Designing a helical minibinder against an addiction module antidote protein

This site on a bacterial addiction module antidote protein posed a problem of mixed chemistry. Aromatic and aliphatic side chains, which favor burial, lay among glutamates, which need water or polar partners. Nothing here was measured: all structures and effects are predictions.

Target sequence: MEKIKLTAYDAAEFLGTEKLQKGYLDYVAKEGTPEELIEAIKTVARAKGMSKTAKETGISRSGLYKALSPDGNPTIDTLIKIAKSIGYNLNISFSPIKTNC

Starting binder: SEERRIRLLRRIYKELKKIQDFFKDLIEQQNDENEEADELFEELDDIFDRFEDRIDSGDEEELEELEEEITELLREILKIIEKQ

Folding the sequences together gives this model.
């Protein structure tokens, strides 16, 4: 039995600078699904260091991984805290669905 | 399990495609026409298609090779992006 050796794969590798990290978050927030955005936040948090994120948010490492998991259901407050720890203010806005957009 | 393996491979495919799309957007924002990057994206498109086609077959050695090619090409594109 061979195990999958996708060791070259680590999306955090491609996000090594703060400019890339912010750009990726903005891009996924605009173009992606909510699930993709949560995954992008997880990737950027990993690129910066999950232990550092835990220290800065006051959320345990296990709590962070649980919140950012594929089955996670993080609160808006949790997402705001995580975004602040990776250097961003999370701003939420609304656009009308029907009339002009 | 086979089902879990296929889900993992599809997640890898989707995430790498998202990185490629992001890199395309970054190069377009720079207003640079870059023939080298365009050629790399065309090559990536072909390799992504080959990867997607093989997800269901489960040939781990082929998928591993295709993934390595994808990441190598993405690293080359990143070098172009970072030269600024």
């Amino acid at each position: 039995m061979e195990k999958i050796k996708l060791t070259a794969y680590d999306a955090a590798e491609f996000l090594g600078t703060e400019k890339l990290q912010k750009g990726y978050l903005d891009y996924v927030a605009k173009e992606g699904t909510p699930e993709e955005l949560i995954e992008a936040i997880k990737t950027v948090a990993r690129a910066k260091g999950m232990s550092k994120t835990a220290k800065e948010t006051g959320i345990s490492r296990s709590g962070l991984y649980k919140a950012l998991s594929p089955d996670g259901n993080p609160t808006i407050d949790t997402l705001i805290k995580i975004a602040k720890s990776i250097g961003y203010n999370l701003n939420i806005s609304f656009s009308p669905i029907k009339t002009n957009c | 399990s086979e089902e879990r393996r296929i889900r993992l491979l599809r997640r890898i495919y989707k995430e790498l495609k998202k990185i490629q799309d992001f890199f395309k957007d970054l190069i377009e924002q720079q207003n640079d026409e870059n023939e080298e990057a365009d050629e790399l994206f065309e090559e990536l498109d072909d390799i992504f298609d080959r990867f997607e086609d093989r997800i269901d077959s489960g040939d781990e050695e082929e998928l591993e090779e295709l993934e390595e090619e994808i990441t190598e090409l993405l690293r080359e594109i990143l070098k172009i992006i970072e030269k600024q």

The binder's first helix ran across target L6, Y9, F14, L20, Y24 and Y27, with support from its third helix. Each variant was built on the best design so far, the incumbent, and compared with it. Substitutions always refer to the binder.

With I12T/E15Q/K18V/E64G, predicted binding went up, and this variant became the incumbent. Binder Q15 hydrogen-bonded to target E39, plausibly a better neighbor for an amide than for an acid. Binder V18 gave up lysine's salt bridge to target E36 but packed against it and Y24. Binder T12 shifted from target L6 to Y9, while G64 lost L6. No substitution could be credited alone.

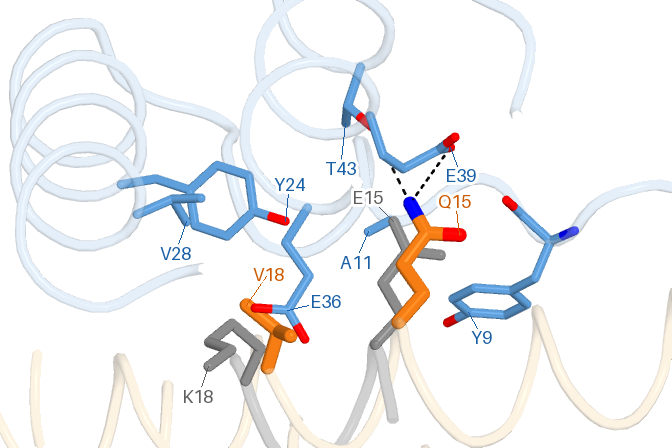
K18V and E15Q near target Y24, E36 and E39, with old side chains gray, new ones orange and target residues blue. Dashes in these pictures mark polar contacts in a single prediction; the text counts only contacts that most of the models share.

R11Q/T12V/D25L/E67V was predicted to preserve affinity, and the incumbent stayed. Binder Q11 removed a positive charge near target K42, but V67 lost target I4. Binder V12 and L25 simply kept their partners, target Y9 and Y27.

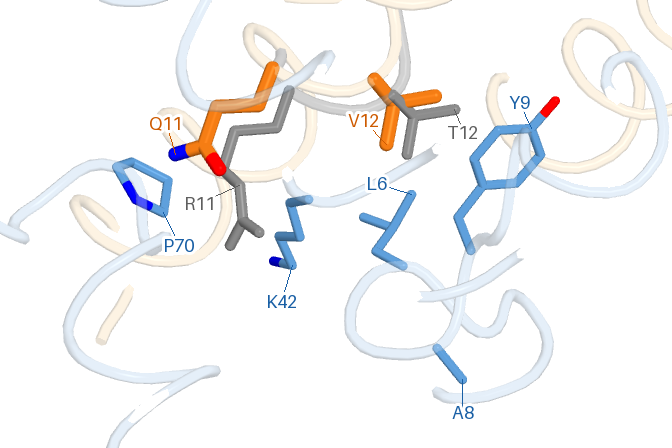
R11Q and T12V near target Y9, K42 and P70.

The binder carrying I19F/D25P/E60K/L78I matched the incumbent in modelled binding and was not kept. Binder F19 added target L15 to isoleucine's partners, A11, F14 and Y24, suggesting room for a larger hydrophobe. Binder K60 reached target L6, but P25 lost Y27 and I78 lost L20.

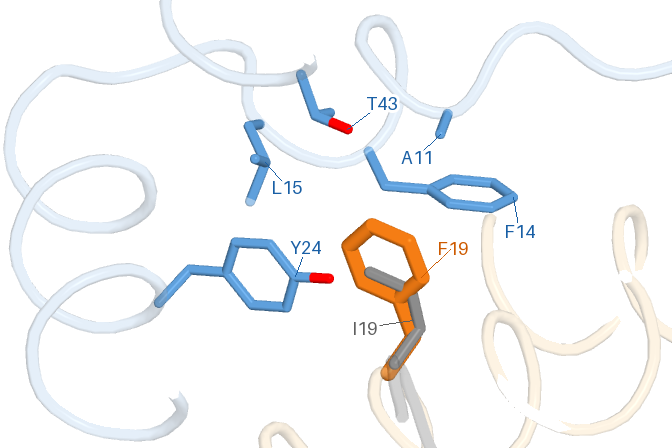
I19F among target A11, F14, L15 and Y24.

For F22V/D25E/F51G/R75F, the prediction was far weaker binding. Binder F22 had spanned target L20, G23, Y24 and Y27, and the shorter valine missed L20. Binder F75 forfeited the salt bridge to target E13, and glycine at 51, away from the interface, may have destabilized the second helix.

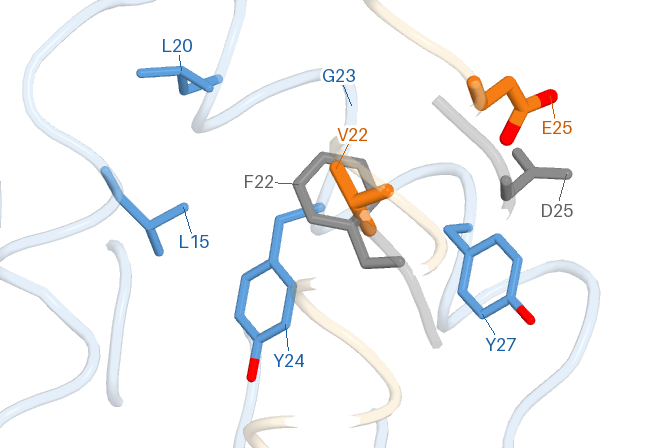
F22V and D25E near target L20, G23, Y24 and Y27.

Expected binding stayed put with E61N/E67F/R75K/L78V, so the incumbent stood. Binder F67 left target I4 for L6 and Y9, perhaps offsetting V78's loss of target L20. Binder K75 packed on target F14 instead of pairing with E13, so that salt bridge appeared dispensable.

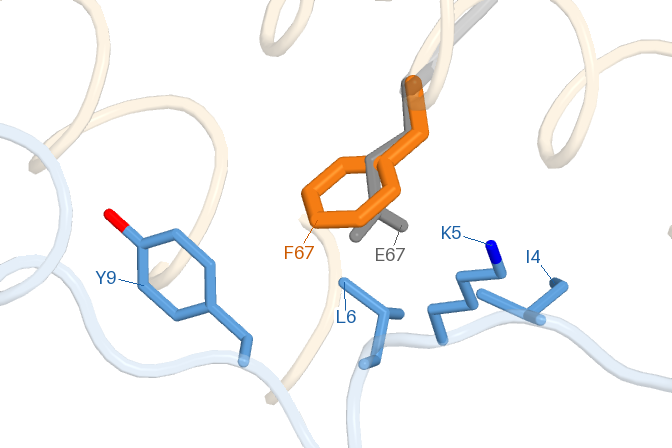
E67F near target I4, L6 and Y9.

L8R/D25N/L74N was predicted to reduce affinity. Binder R8 lost leucine's contact with target L6, while N25 kept Y27. Binder N74 still touched target F14, but an amide is costly to remove from water and probably suited that ring less than leucine had.

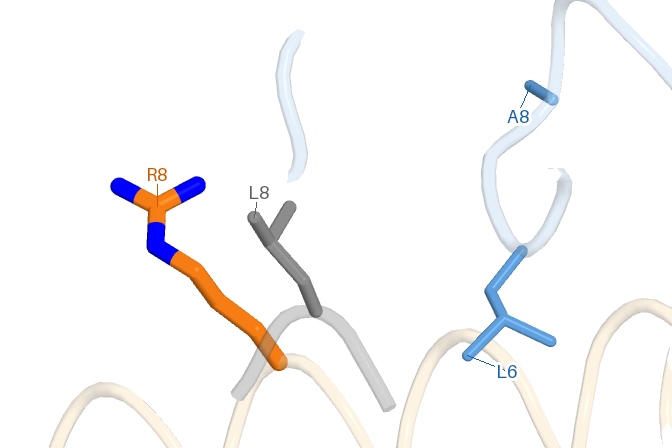
L8R near target L6 and A8.

The variant with F22Q/L63I/E65Y/T71L fell far short of the incumbent in computed binding. Binder Q22 hydrogen-bonded to the backbone of target L20 but lost both Y24 and Y27, apparently a poor exchange. Binder L71 kept threonine's partners, and neither I63 nor Y65 held a target contact.

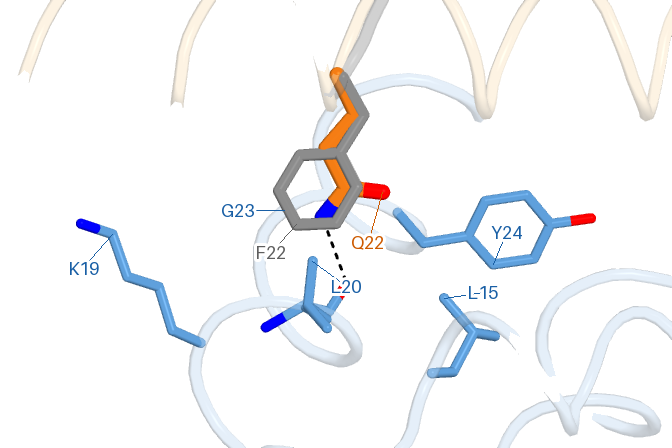
F22Q near target L20, G23 and Y24, with the old binder laid onto the new pose.

For K14R/L16M/I19M, the prediction was improved binding, making this the new incumbent. Binder R14 formed a salt bridge with target E36, where lysine had made no lasting contact. Binder M16 stayed on target Y9, and flexible M19 added L15 to A11, F14 and Y24. Binder E67 also gained a backbone hydrogen bond to target Y9. Charge pairing and fuller packing may both have contributed.

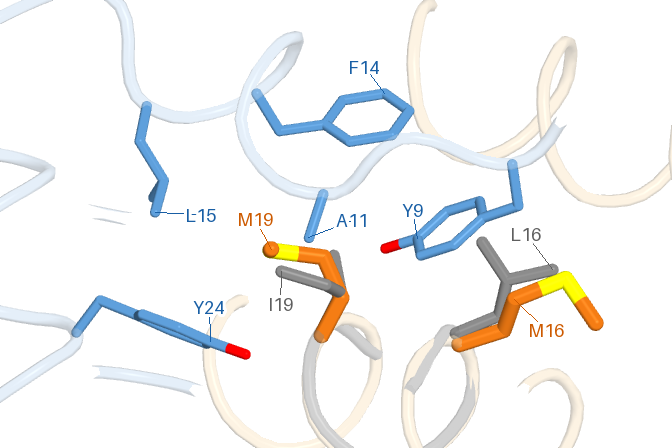
I19M and L16M near target Y9, A11, F14, L15 and Y24.

With R5E/F22I/E61T/E65Q, predicted binding went down sharply. Binder I22 kept target Y24 and Y27 but lost L20 and G23, suggesting that a branched hydrophobe could not cover the same surface as a flat ring. The other substituted positions had little target contact before or after.

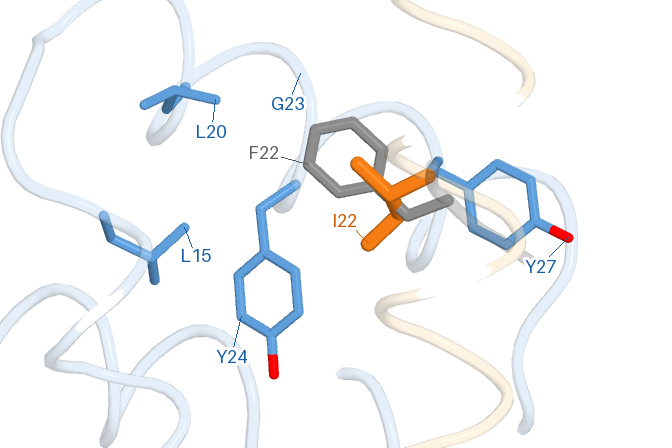
F22I near target L20, G23, Y24 and Y27.

L63M/E65G/E67R was expected to leave affinity about the same and was not adopted. Binder R67 exchanged glutamate's backbone hydrogen bonds at target A8 and Y9 for one at K5. Backbone offers both donors and acceptors, which may explain why either charge fitted. Binder positions 63 and 65 remained peripheral.

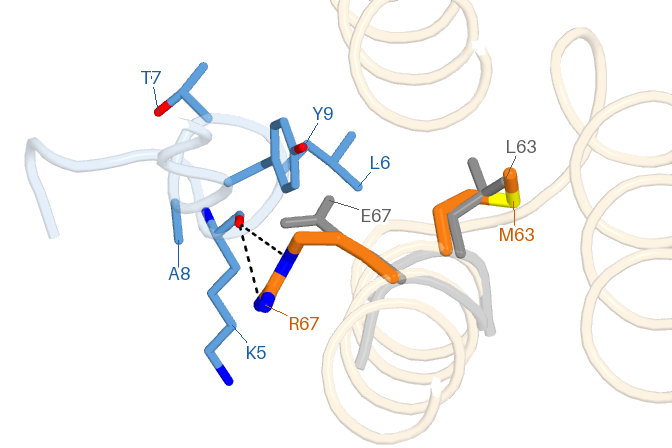
E67R and L63M near target K5, L6, A8 and Y9.

The binder carrying E60Q/E61R/E68G was level with the incumbent in modelled binding and did not replace it. Binder Q60 traded packing on target L6 for a backbone hydrogen bond to K5, and T12 gained a hydrogen bond to target T7. These additions at the edge brought no evident benefit.

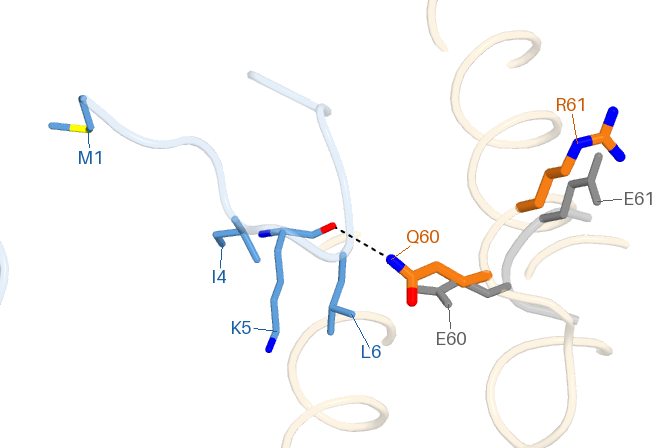
E60Q and E61R near target I4, K5 and L6.

For Q15L/M19G/F22K/L63F, the prediction was much weaker binding, and the binder could not be placed reliably, leaving its contacts unknown. Glycine removed the side chain that had met target A11, F14, L15 and Y24, and lysine put a charge in place of binder F22's ring. Either could have undermined the hydrophobic center.

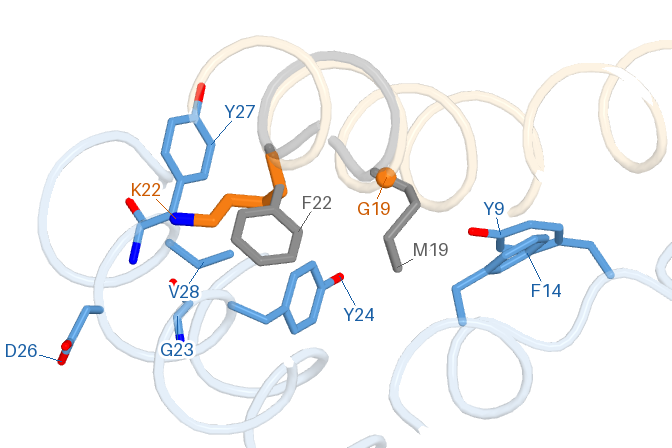
F22K and M19G near target F14, Y24 and Y27, with the variant laid onto the earlier design's pose.

Computed binding dropped steeply with R11T/M16I/M19S/D25A. Binder S19 hydrogen-bonded to target Y9 but abandoned all of methionine's packing, probably leaving the hydrophobic patch underfilled. Binder T11 also lost target P70, while I16 and A25 kept their partners.

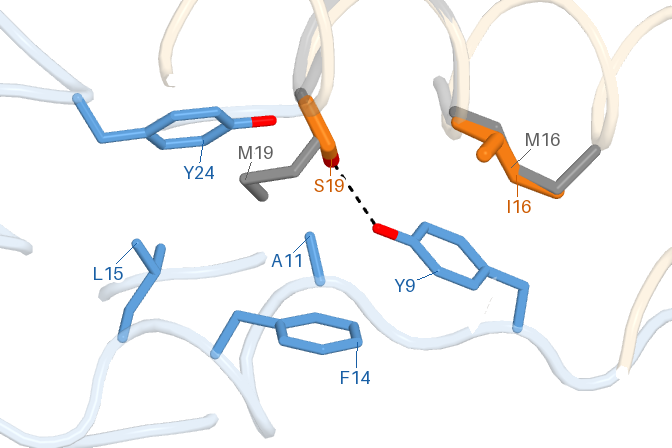
M19S and M16I near target Y9, A11, F14, L15 and Y24.

L8R/Q15A/F22Y/E61K was predicted to preserve affinity, leaving the incumbent in place. Binder Y22 kept a ring against target G23, Y24 and Y27 and hydrogen-bonded to the backbone of L20 and Y24. Binder A15 lost target E39, and R8 lost T7, without obvious net cost. This tolerance of L8R cast suspicion on L74N in the earlier decline, although the backgrounds differed.

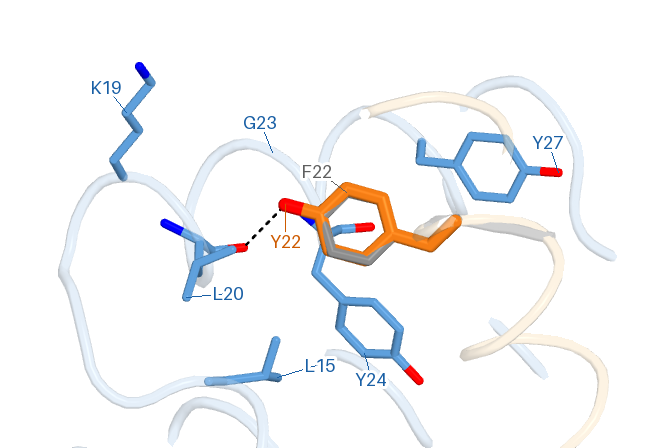
F22Y near target L20, G23, Y24 and Y27.

The variant with L9S/R11F/F22Q/E60Q greatly underperformed the incumbent in predicted binding. Binder Q22 again hydrogen-bonded to target L20's backbone and lost Y27, suggesting that the polar bond could not replace a ring. Binder S9 and Q60 also lost target L6, and F11 moved from P70 to E39.

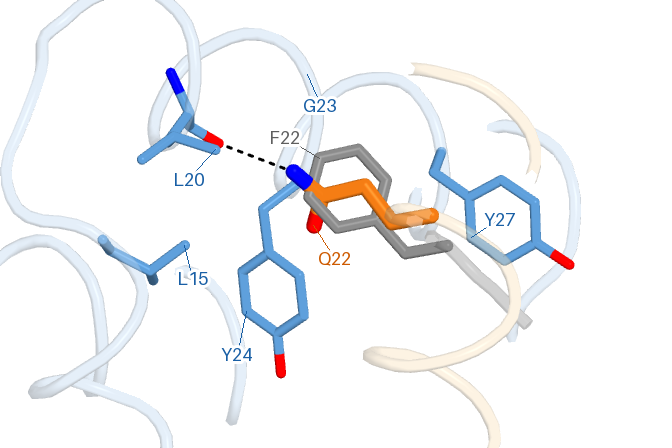
F22Q near target L20, G23, Y24 and Y27.

For D25T/E60R/E61K/E65M, predicted binding was essentially unchanged, and the incumbent was retained. Binder T25 still packed on target Y27, while R60 lost L6, and K61 and M65 held no contact. Reversing these peripheral charges apparently mattered little.

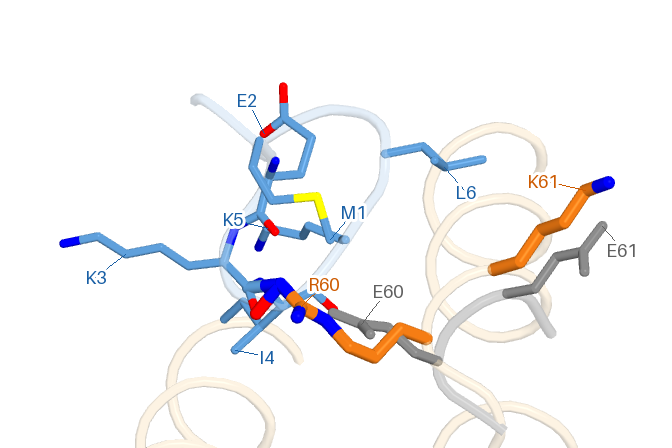
E60R and E61K near target K3, I4, K5 and L6.

The best design overall combined I12T/E15Q/K18V/E64G with K14R/L16M/I19M. It was predicted to bind far better than the start, with a confidently modelled interface.

Final binder: SEERRIRLLRRTYRQMKVMQDFFKDLIEQQNDENEEADELFEELDDIFDRFEDRIDSGDEEELGELEEEITELLREILKIIEKQ

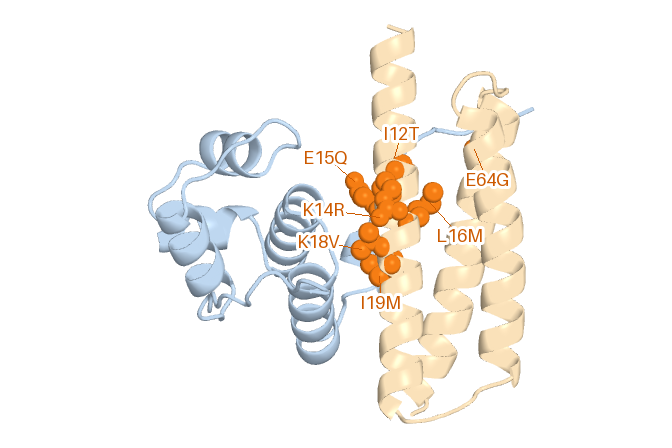
The final complex, with the target pale blue, the binder pale orange and side chains that differ from the start as orange spheres.

The predictions favored, above all, an aromatic ring at binder position 22, phenylalanine or tyrosine, against target G23, Y24 and Y27. They also favored a substantial hydrophobe at binder 19, such as methionine, among target A11, F14, L15 and Y24. Variants with an aliphatic or nonaromatic polar residue at 22, or glycine or serine at 19, all fared far worse, though each carried other substitutions.

More tentatively, the predictions favored leucine over asparagine at binder 74 beside target F14, a hydrophobe at binder 16 on target Y9, arginine at binder 14 facing target E36, and a neutral residue at binder 15 near target E39. Binder positions 25, 60, 61, 65 and 67 accepted varied chemistry. The trade to avoid was giving up central hydrophobic packing for an isolated hydrogen bond.